# Mutating an antibody Fv against an NTF2 fold protein

The target was an NTF2 fold domain-containing protein from an Acidobacteriota bacterium.

Target sequence: MPDPDTAIRIAEIIWTPLYGRETVAGQSPIKAELRDNVWTVTGSGPPENALFAFIFQTDGRILSVGRGPVDG

Starting Fv, numbered sequentially along each chain: VH: QVQLVESGGGVVQPGRSLRLSCAASGFTISSYFMHWIRQSPGKGLEWVAIIFFGSDLTYYADSVKGRFTISRDNSKNTLYLQMNSLRAEDTAVYYCAKDAVNLENFEFAMDVWGQGTTVTVSS VL: DIQMTQSPSTLSTSVGDRVTITCRASQSISNYLAWYQQKPGKAPKLLIYKASTLQSGVPSRFSGSGSGTEFTLTISSLQPDDFATYYCQQHDLGFTFGQGTKLEIK

In silico complex, binder last:
């Protein structure tokens, strides 16, 4: 199942048609953290503008994609 | 062989609902992004909706948001488009398409299309 | 929204001709462009993706070029099977098709 670099590439591919290539380029550096079999991929910048993706580790399923602060 | 077959098209009055089906064979639809695209005589090809592999994550063209719902039933290997509050401008041939994007190929391309099913919305 | 404009809308051609079809994006889309062929009564068929990469099974007489805002599809020597309508499609922001270019017999 994908390492952090693969999770980041999947996120960038998905973000691109949704938010545009220039927006995705502005998200660098992008980081991926693994928690409970879910990659949390996040872009950089103000929390209101940062992109995120949740990707299941075992098969790469896209669980969630969005923009803005991750809030309860 | 990899194949997509749409069904469920027909003639309906404005304001009515219709559900399209897209049966897939030769591949597992939950492993790929799937699209609905429509084509009308006056407007050509128009992307309608996408559903992401392995999830219920979906996105829609502005023209159909709030009226159409893309979904799939993985046990039947079938994609659906629920079309509510139909309008005359929704008249088109509707195609489902498989995207080539997967864990081993990171490039969007609608590489397999169904034959299409015709929806006509008229009084 | 990114708008895709194809030219010409219709092209009258003969077997053996070199054919060039142009697609213009309203803003830069890098190489996030695909080309499709459609014959009457049939679904579109993928020819080229990433602007210039030929899909498996597509004859080598087809080629794509361009990046940014200007893209071309070229058929080096037109065959009878190539009379069809051709569409470009971008995925840099959303999924937008051009209006199509119809190749017809001269």
């Amino acid at each position: 199942m994908p390492d952090p670099d693969t999770a980041i590439r999947i996120a960038e591919i998905i973000w691109t048609p949704l938010y545009g290539r220039e927006t995705v380029a502005g998200q660098s550096p992008i980081k991926a953290e693994l928690r409970d079999n879910v990659w949390t991929v996040t872009g950089s910048g103000p929390p209101e503008n940062a992109l995120f993706a949740f990707i299941f580790q075992t098969d790469g399923r896209i669980l969630s994609v969005g923009r803005g602060p991750v809030d309860g | 062989q990899v194949q997509l077959v749409e069904s469920g098209g027909g003639v309906v009055q404005p304001g009515r609902s219709l559900r399209l089906s897209c049966a897939a064979s030769g591949f597992t639809i939950s492993s790929y992004f799937m699209h609905w695209i429509r084509q009308s005589p006056g407007k050509g090809l128009e992307w309608v909706a996408i559903i992401f592999f392995g999830s219920d994550l979906t996105y829609y063209a502005d023209s159909v948001k709030g009226r159409f719902t893309i979904s799939r039933d993985n046990s039947k290997n079938t994609l659906y488009l629920q079309m509510n509050s139909l309008r005359a401008e929704d008249t088109a041939v509707y195609y489902c398409a498989k995207d080539a994007v997967n864990l081993e190929n990171f490039e969007f391309a609608m590489d397999v299309w169904g034959q299409g099913t015709t929806v006509t919305v008229s009084s | 929204d990114i708008q895709m404009t194809q030219s010409p809308s219709t092209l009258s051609t003969s077997v053996g001709d070199r054919v060039t079809i142009t697609c213009r994006a309203s803003q830069s889309i890098s190489n996030y462009l695909a080309w499709y062929q459609q014959k009457p009564g049939k679904a579109p068929k993928l020819l080229i993706y990433k602007a210039s990469t030929l899909q498996s099974g597509v004859p080598s007489r087809f080629s794509g070029s361009g990046s940014g805002t200007e893209f071309t599809l070229t058929i080096s020597s037109l065959q009878p099977d190539d009379f069809a309508t051709y569409y470009c499609q971008q995925h840099d922001l959303g999924f937008t098709f051009g209006q199509g270019t119809k190749l017809e017999i001269k």

All structures and outcomes here were predicted rather than measured, and real binding may differ.

## Design 1

Heavy Ser55→Phe (CDR-H2) with light Ser30→Arg/Leu93→Gln (CDR-L1 and L3) lowered computed binding. Heavy Ser55 had hydrogen-bonded to the backbone of target Ile62, light Ser30 had touched target Arg21, and light Leu93 had rested against target Tyr19 and Gly20. The mutant could not be placed reliably, so its contacts offered no explanation.

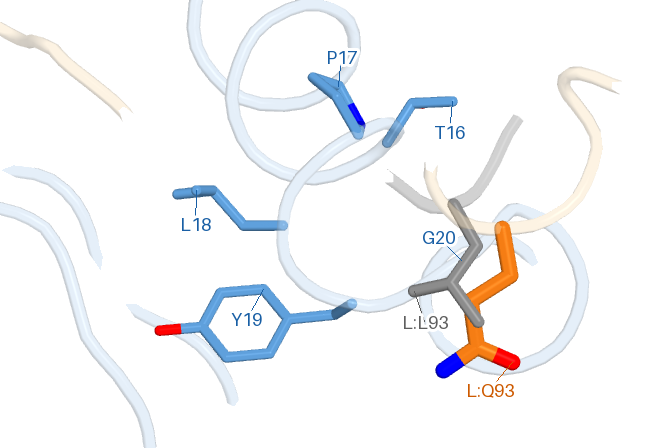
Light Leu93→Gln beside target Thr16 to Gly20, with the old side chain gray, the new one orange and target residues blue. In every panel, a dashed line is a polar contact in that particular model; the text follows the consensus of the predictions, so the two can differ.

## Design 2

The predicted effect of heavy Phe53→Ser in CDR-H2 was negative. The ring had covered target Gly60, Arg61 and Ile62, whereas serine, probably too short, made no lasting contact. Several light-chain contacts with target Arg21 also disappeared.

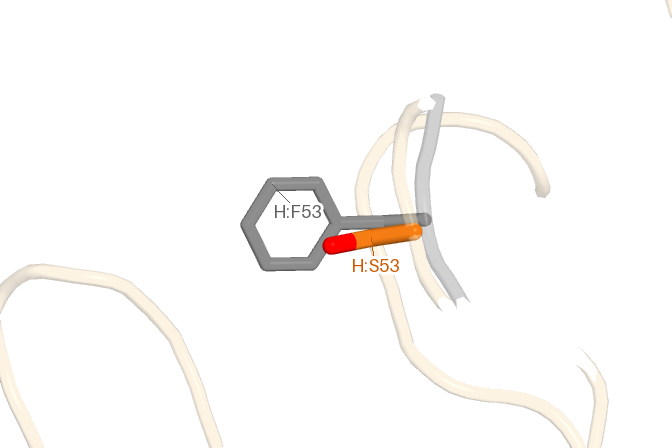
Heavy Phe53→Ser, with the old binder superimposed on the new pose and no target residue near enough to draw.

## Design 3

Heavy Leu103→Ile in CDR-H3 left computed binding essentially unchanged and was not kept. Isoleucine still met target Ile10 but no longer reached target Gly60, suggesting that the latter contact mattered little.

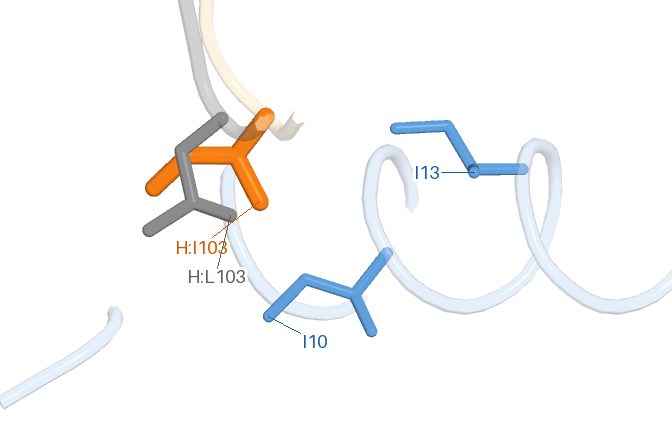
Heavy Leu103→Ile near target Ile10 and Ile13, with the old binder superimposed on the new pose.

## Design 4

With heavy Phe52→Lys/Tyr59→Asn (CDR-H2) and light Tyr32→Leu (CDR-L1), the modelled interface deteriorated sharply. Heavy Phe52 had lain against target Ile14, Leu18 and Ile62, heavy Tyr59 against target Leu18, and light Tyr32 against target Thr16 and Arg21. No dependable pose emerged. Charged and polar groups plausibly suited the hydrophobic patch poorly, but the three effects could not be separated.

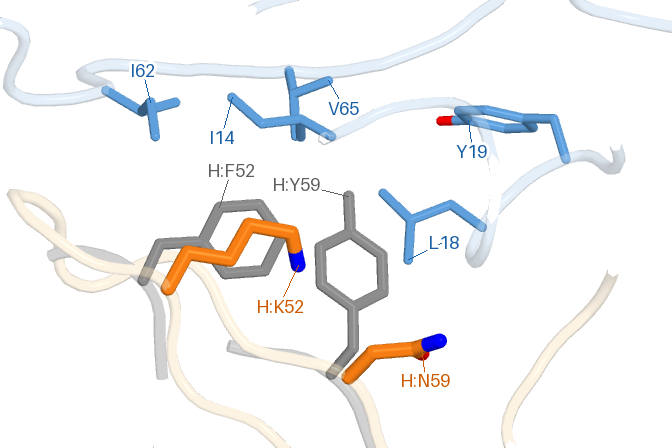
Heavy Phe52→Lys/Tyr59→Asn with target Ile14, Leu18, Tyr19, Ile62 and Val65.

## Design 5

The light Asp92→Tyr mutant, altered in CDR-L3, was predicted to bind more tightly and became the parent sequence. Tyrosine gave up aspartate's salt bridge to target Arg21, kept the backbone hydrogen bond and packing there, and also reached target Glu22.

The pose shifted. Light His91 now hydrogen-bonded to target Arg21, while light Ser28 ceased to do so. Heavy Phe52 gained target Pro17, heavy Phe108 gained target Thr16, and heavy Phe106 left target Ile10. The broader ring and this rearrangement apparently outweighed the lost charge pair.

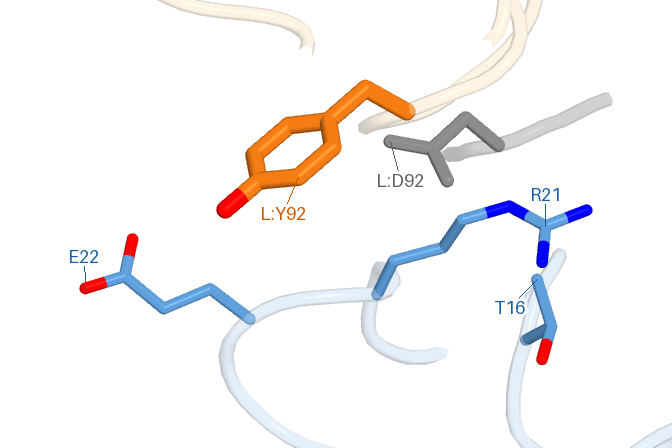
Light Asp92→Tyr with target Thr16, Arg21 and Glu22.

## Design 6

Light Tyr32→Ile made the Fv much less likely to bind, by the model. Tyrosine had leaned on target Arg21, and without it the binder had no well-defined position. A flat aromatic ring can lie along an arginine side chain, a fit that branched isoleucine probably could not reproduce.

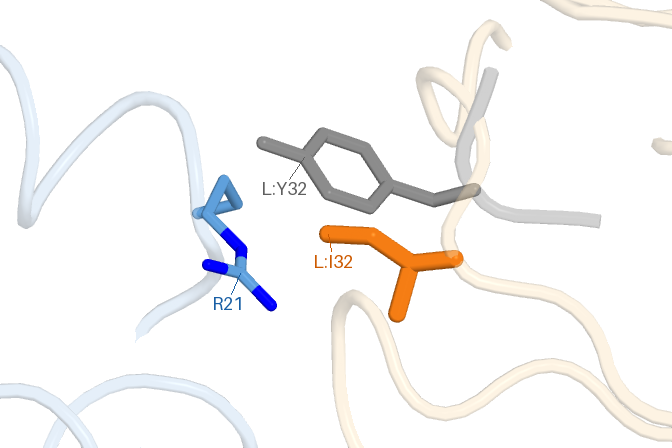
Light Tyr32→Ile beside target Arg21.

## Design 7

Computed binding fell steeply with heavy Leu103→Val and light Tyr32→Arg/Tyr92→Arg. In the parent sequence, heavy Leu103 touched target Arg9 and Ile10, and both light-chain tyrosines contacted target Arg21. The new contacts were too uncertain to read. Placing two positive charges near that arginine may have caused repulsion, although losing the rings or shortening the leucine could also have contributed.

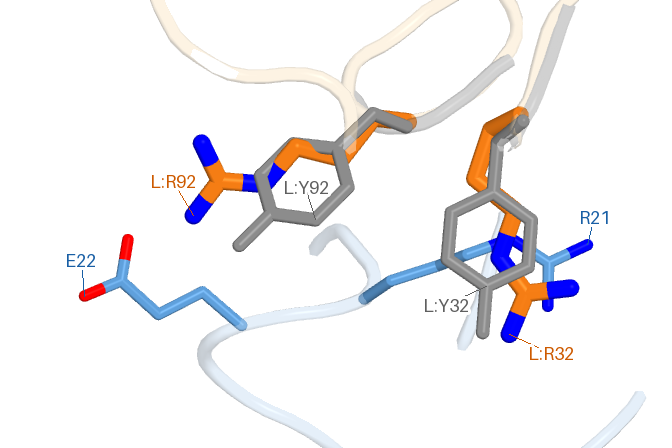
Light Tyr32→Arg/Tyr92→Arg near target Arg21 and Glu22, with the variant superimposed on the earlier pose.

## Design 8

Heavy Phe52→Ile was predicted to weaken binding. Phenylalanine had spanned target Ile14, Pro17 and Leu18, but isoleucine reached only Ile14. Hydrophobicity alone seemed insufficient where a ring could bridge neighbouring helical residues.

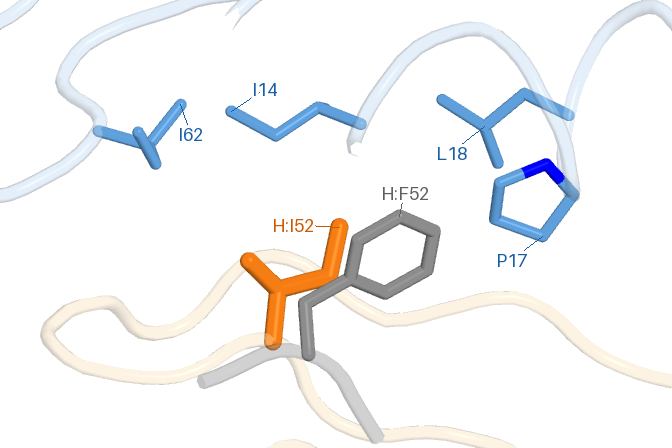
Heavy Phe52→Ile with target Ile14, Pro17, Leu18 and Ile62.

## Design 9

Heavy Tyr59→Met/Phe108→Met (CDR-H2 and H3) with light Tyr92→His had a negative predicted effect. Heavy Met59 kept target Leu18 and added Pro17, while heavy Met108 kept target Pro17 and exchanged Thr16 for Ile13. Light His92 held on to target Arg21 but lost Glu22.

Elsewhere, light Tyr32 and Leu93 gained contacts with target Thr16 and Gly20, respectively, and light His91 lost a hydrogen bond to target Arg21. The added contacts apparently did not compensate, though no single mutation could be blamed.

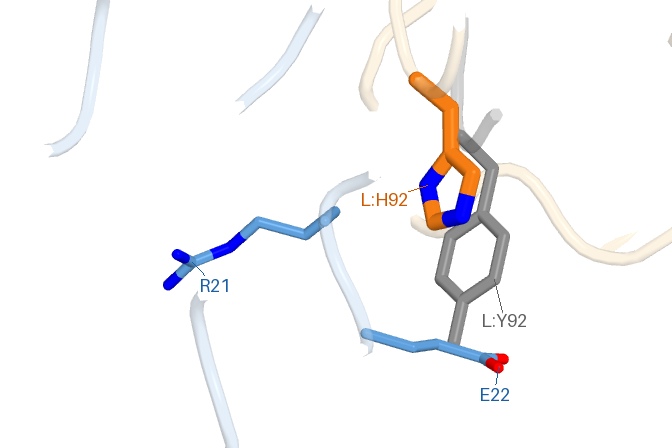
Light Tyr92→His beside target Arg21 and Glu22.

## Design 10

Heavy Phe33→Tyr in CDR-H1 sent computed binding far down. Phenylalanine had sat against target Ile13, and the mutant yielded no trustworthy pose. Since tyrosine adds only a hydroxyl, the site may have lacked either room or a hydrogen-bonding partner for it.

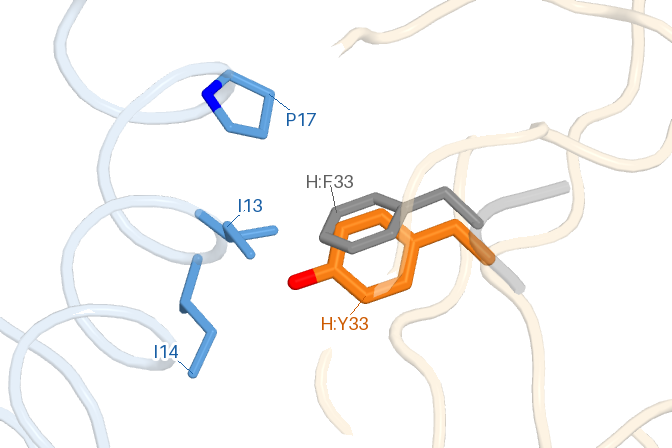
Heavy Phe33→Tyr with target Ile13, Ile14 and Pro17.

## Design 11

The modelled interface deteriorated with heavy Phe108→Tyr. The ring stayed on target Pro17, moved from target Thr16 to Ile13, and formed a hydrogen bond to the Ile13 backbone. Light residues 92 to 94 also gained contacts. However, heavy Phe52 lost target Pro17, and light His91 lost a hydrogen bond to target Arg21. The new interactions may have displaced more valuable ones.

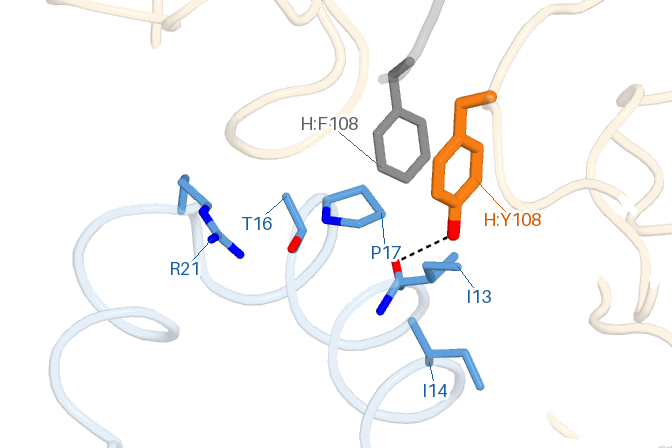
Heavy Phe108→Tyr with target Ile13, Ile14, Thr16, Pro17 and Arg21.

## Design 12

Light His91→Asp in CDR-L3 raised computed binding and joined light Tyr92 in the parent sequence. The backbone hydrogen bond to target Arg21 remained, while the side-chain hydrogen bond became a salt bridge. With no other contacts changing, the gain most likely came from pairing a carboxylate with the positive arginine.

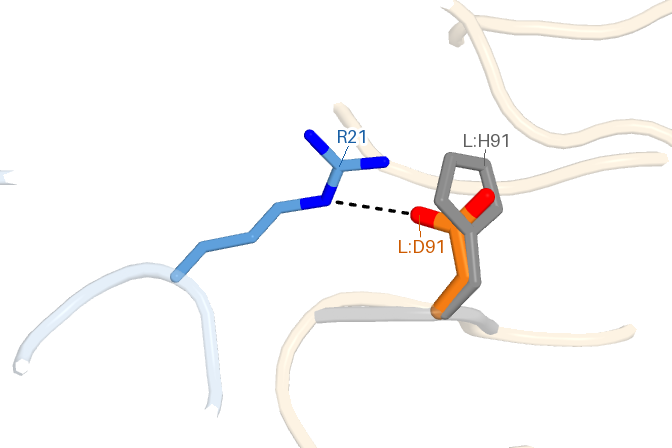
Light His91→Asp beside target Arg21.

## Design 13

With heavy Gly54→Leu/Leu57→Ile/Phe106→Pro, spanning CDR-H2 and H3, the modelled interface improved, and all three mutations entered the parent sequence. Heavy Leu54 preserved the backbone hydrogen bond with target Ile62, and heavy Ile57 still touched target Ile62 and Val65. Heavy Pro106 retained target Ile13 but gave up Arg9.

Heavy Phe33 gained target Ile14 and heavy Phe108 gained target Ile13, while heavy Ile50 lost target Pro17. Removing a glycine and adding a proline may have stiffened the loops, but these modest contact changes did not identify a cause.

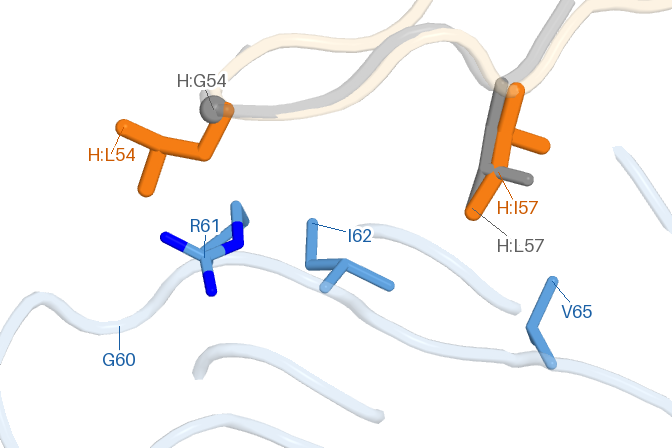
Heavy Gly54→Leu/Leu57→Ile with target Gly60, Arg61, Ile62 and Val65.

## Design 14

The predicted effect of light Leu93→Arg was neutral, and the parent sequence kept leucine. The old side chain only grazed target Tyr19 and Gly20, whereas arginine settled against Gly20. This position seemed to contribute little in either form.

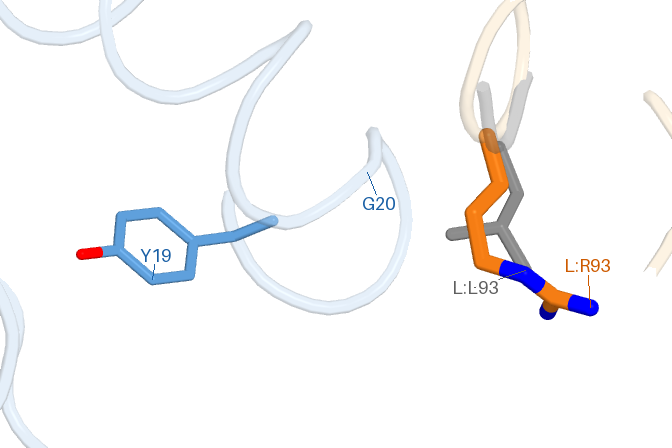
Light Leu93→Arg beside target Tyr19 and Gly20.

## Design 15

The heavy Leu54→Trp/Ser55→Phe/Glu104→Asp mutant, altered in CDR-H2 and H3, was predicted to bind far more weakly. Heavy Trp54 lost the backbone hydrogen bond with target Ile62. Heavy Phe55 touched that isoleucine as serine had, but heavy Phe53 no longer did. Neither acid at heavy position 104 made a persistent contact. The two bulky rings may have dislodged CDR-H2, although neither was tested alone.

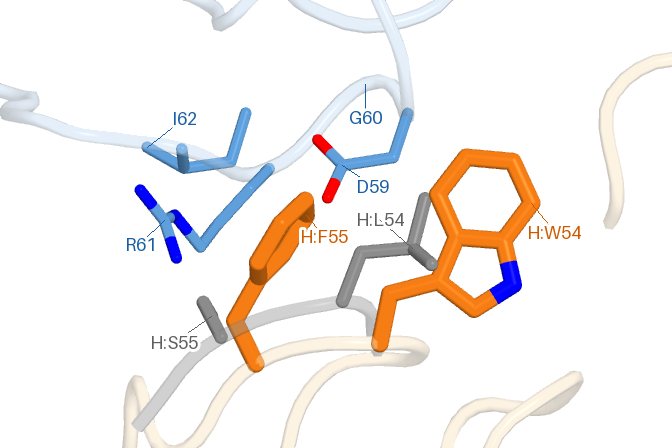
Heavy Leu54→Trp/Ser55→Phe with target Asp59, Gly60, Arg61 and Ile62.

## What the predictions favor

The best design combined light His91→Asp/Asp92→Tyr with heavy Gly54→Leu/Leu57→Ile/Phe106→Pro. By the model, it was far more likely to bind than the starting Fv, and its interface was confidently predicted.

Final sequence: VH: QVQLVESGGGVVQPGRSLRLSCAASGFTISSYFMHWIRQSPGKGLEWVAIIFFLSDITYYADSVKGRFTISRDNSKNTLYLQMNSLRAEDTAVYYCAKDAVNLENPEFAMDVWGQGTTVTVSS VL: DIQMTQSPSTLSTSVGDRVTITCRASQSISNYLAWYQQKPGKAPKLLIYKASTLQSGVPSRFSGSGSGTEFTLTISSLQPDDFATYYCQQDYLGFTFGQGTKLEIK

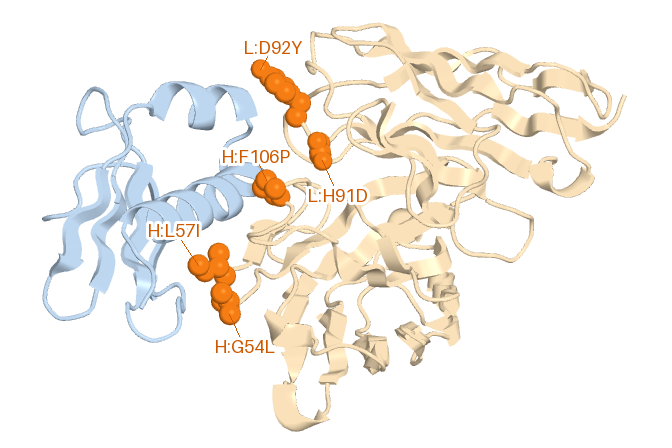
The final complex, with the target pale blue, the binder pale orange and side chains that differ from the start as orange spheres.

On the target's helical surface of Ile13, Ile14, Pro17 and Leu18, the predictions favor phenylalanine at heavy positions 33, 52 and 108, accompanied by heavy Tyr59 and light Phe95. Leucine or isoleucine at heavy 103 suits target Ile10. Around target Ile62 and Val65, they favor heavy Phe53, a backbone hydrogen bond from heavy 54, an aliphatic residue at heavy 57 and probably a small one at heavy 55. Target Arg21 is best matched by tyrosines at light 32 and 92, with an acid at light 91.

The predictions argue against replacing these rings with smaller side chains or adding hydroxyls at heavy 33 and 108. Less certainly, because the mutations came in groups, they disfavor positive charges around target Arg21 and large aromatics at heavy 54 and 55.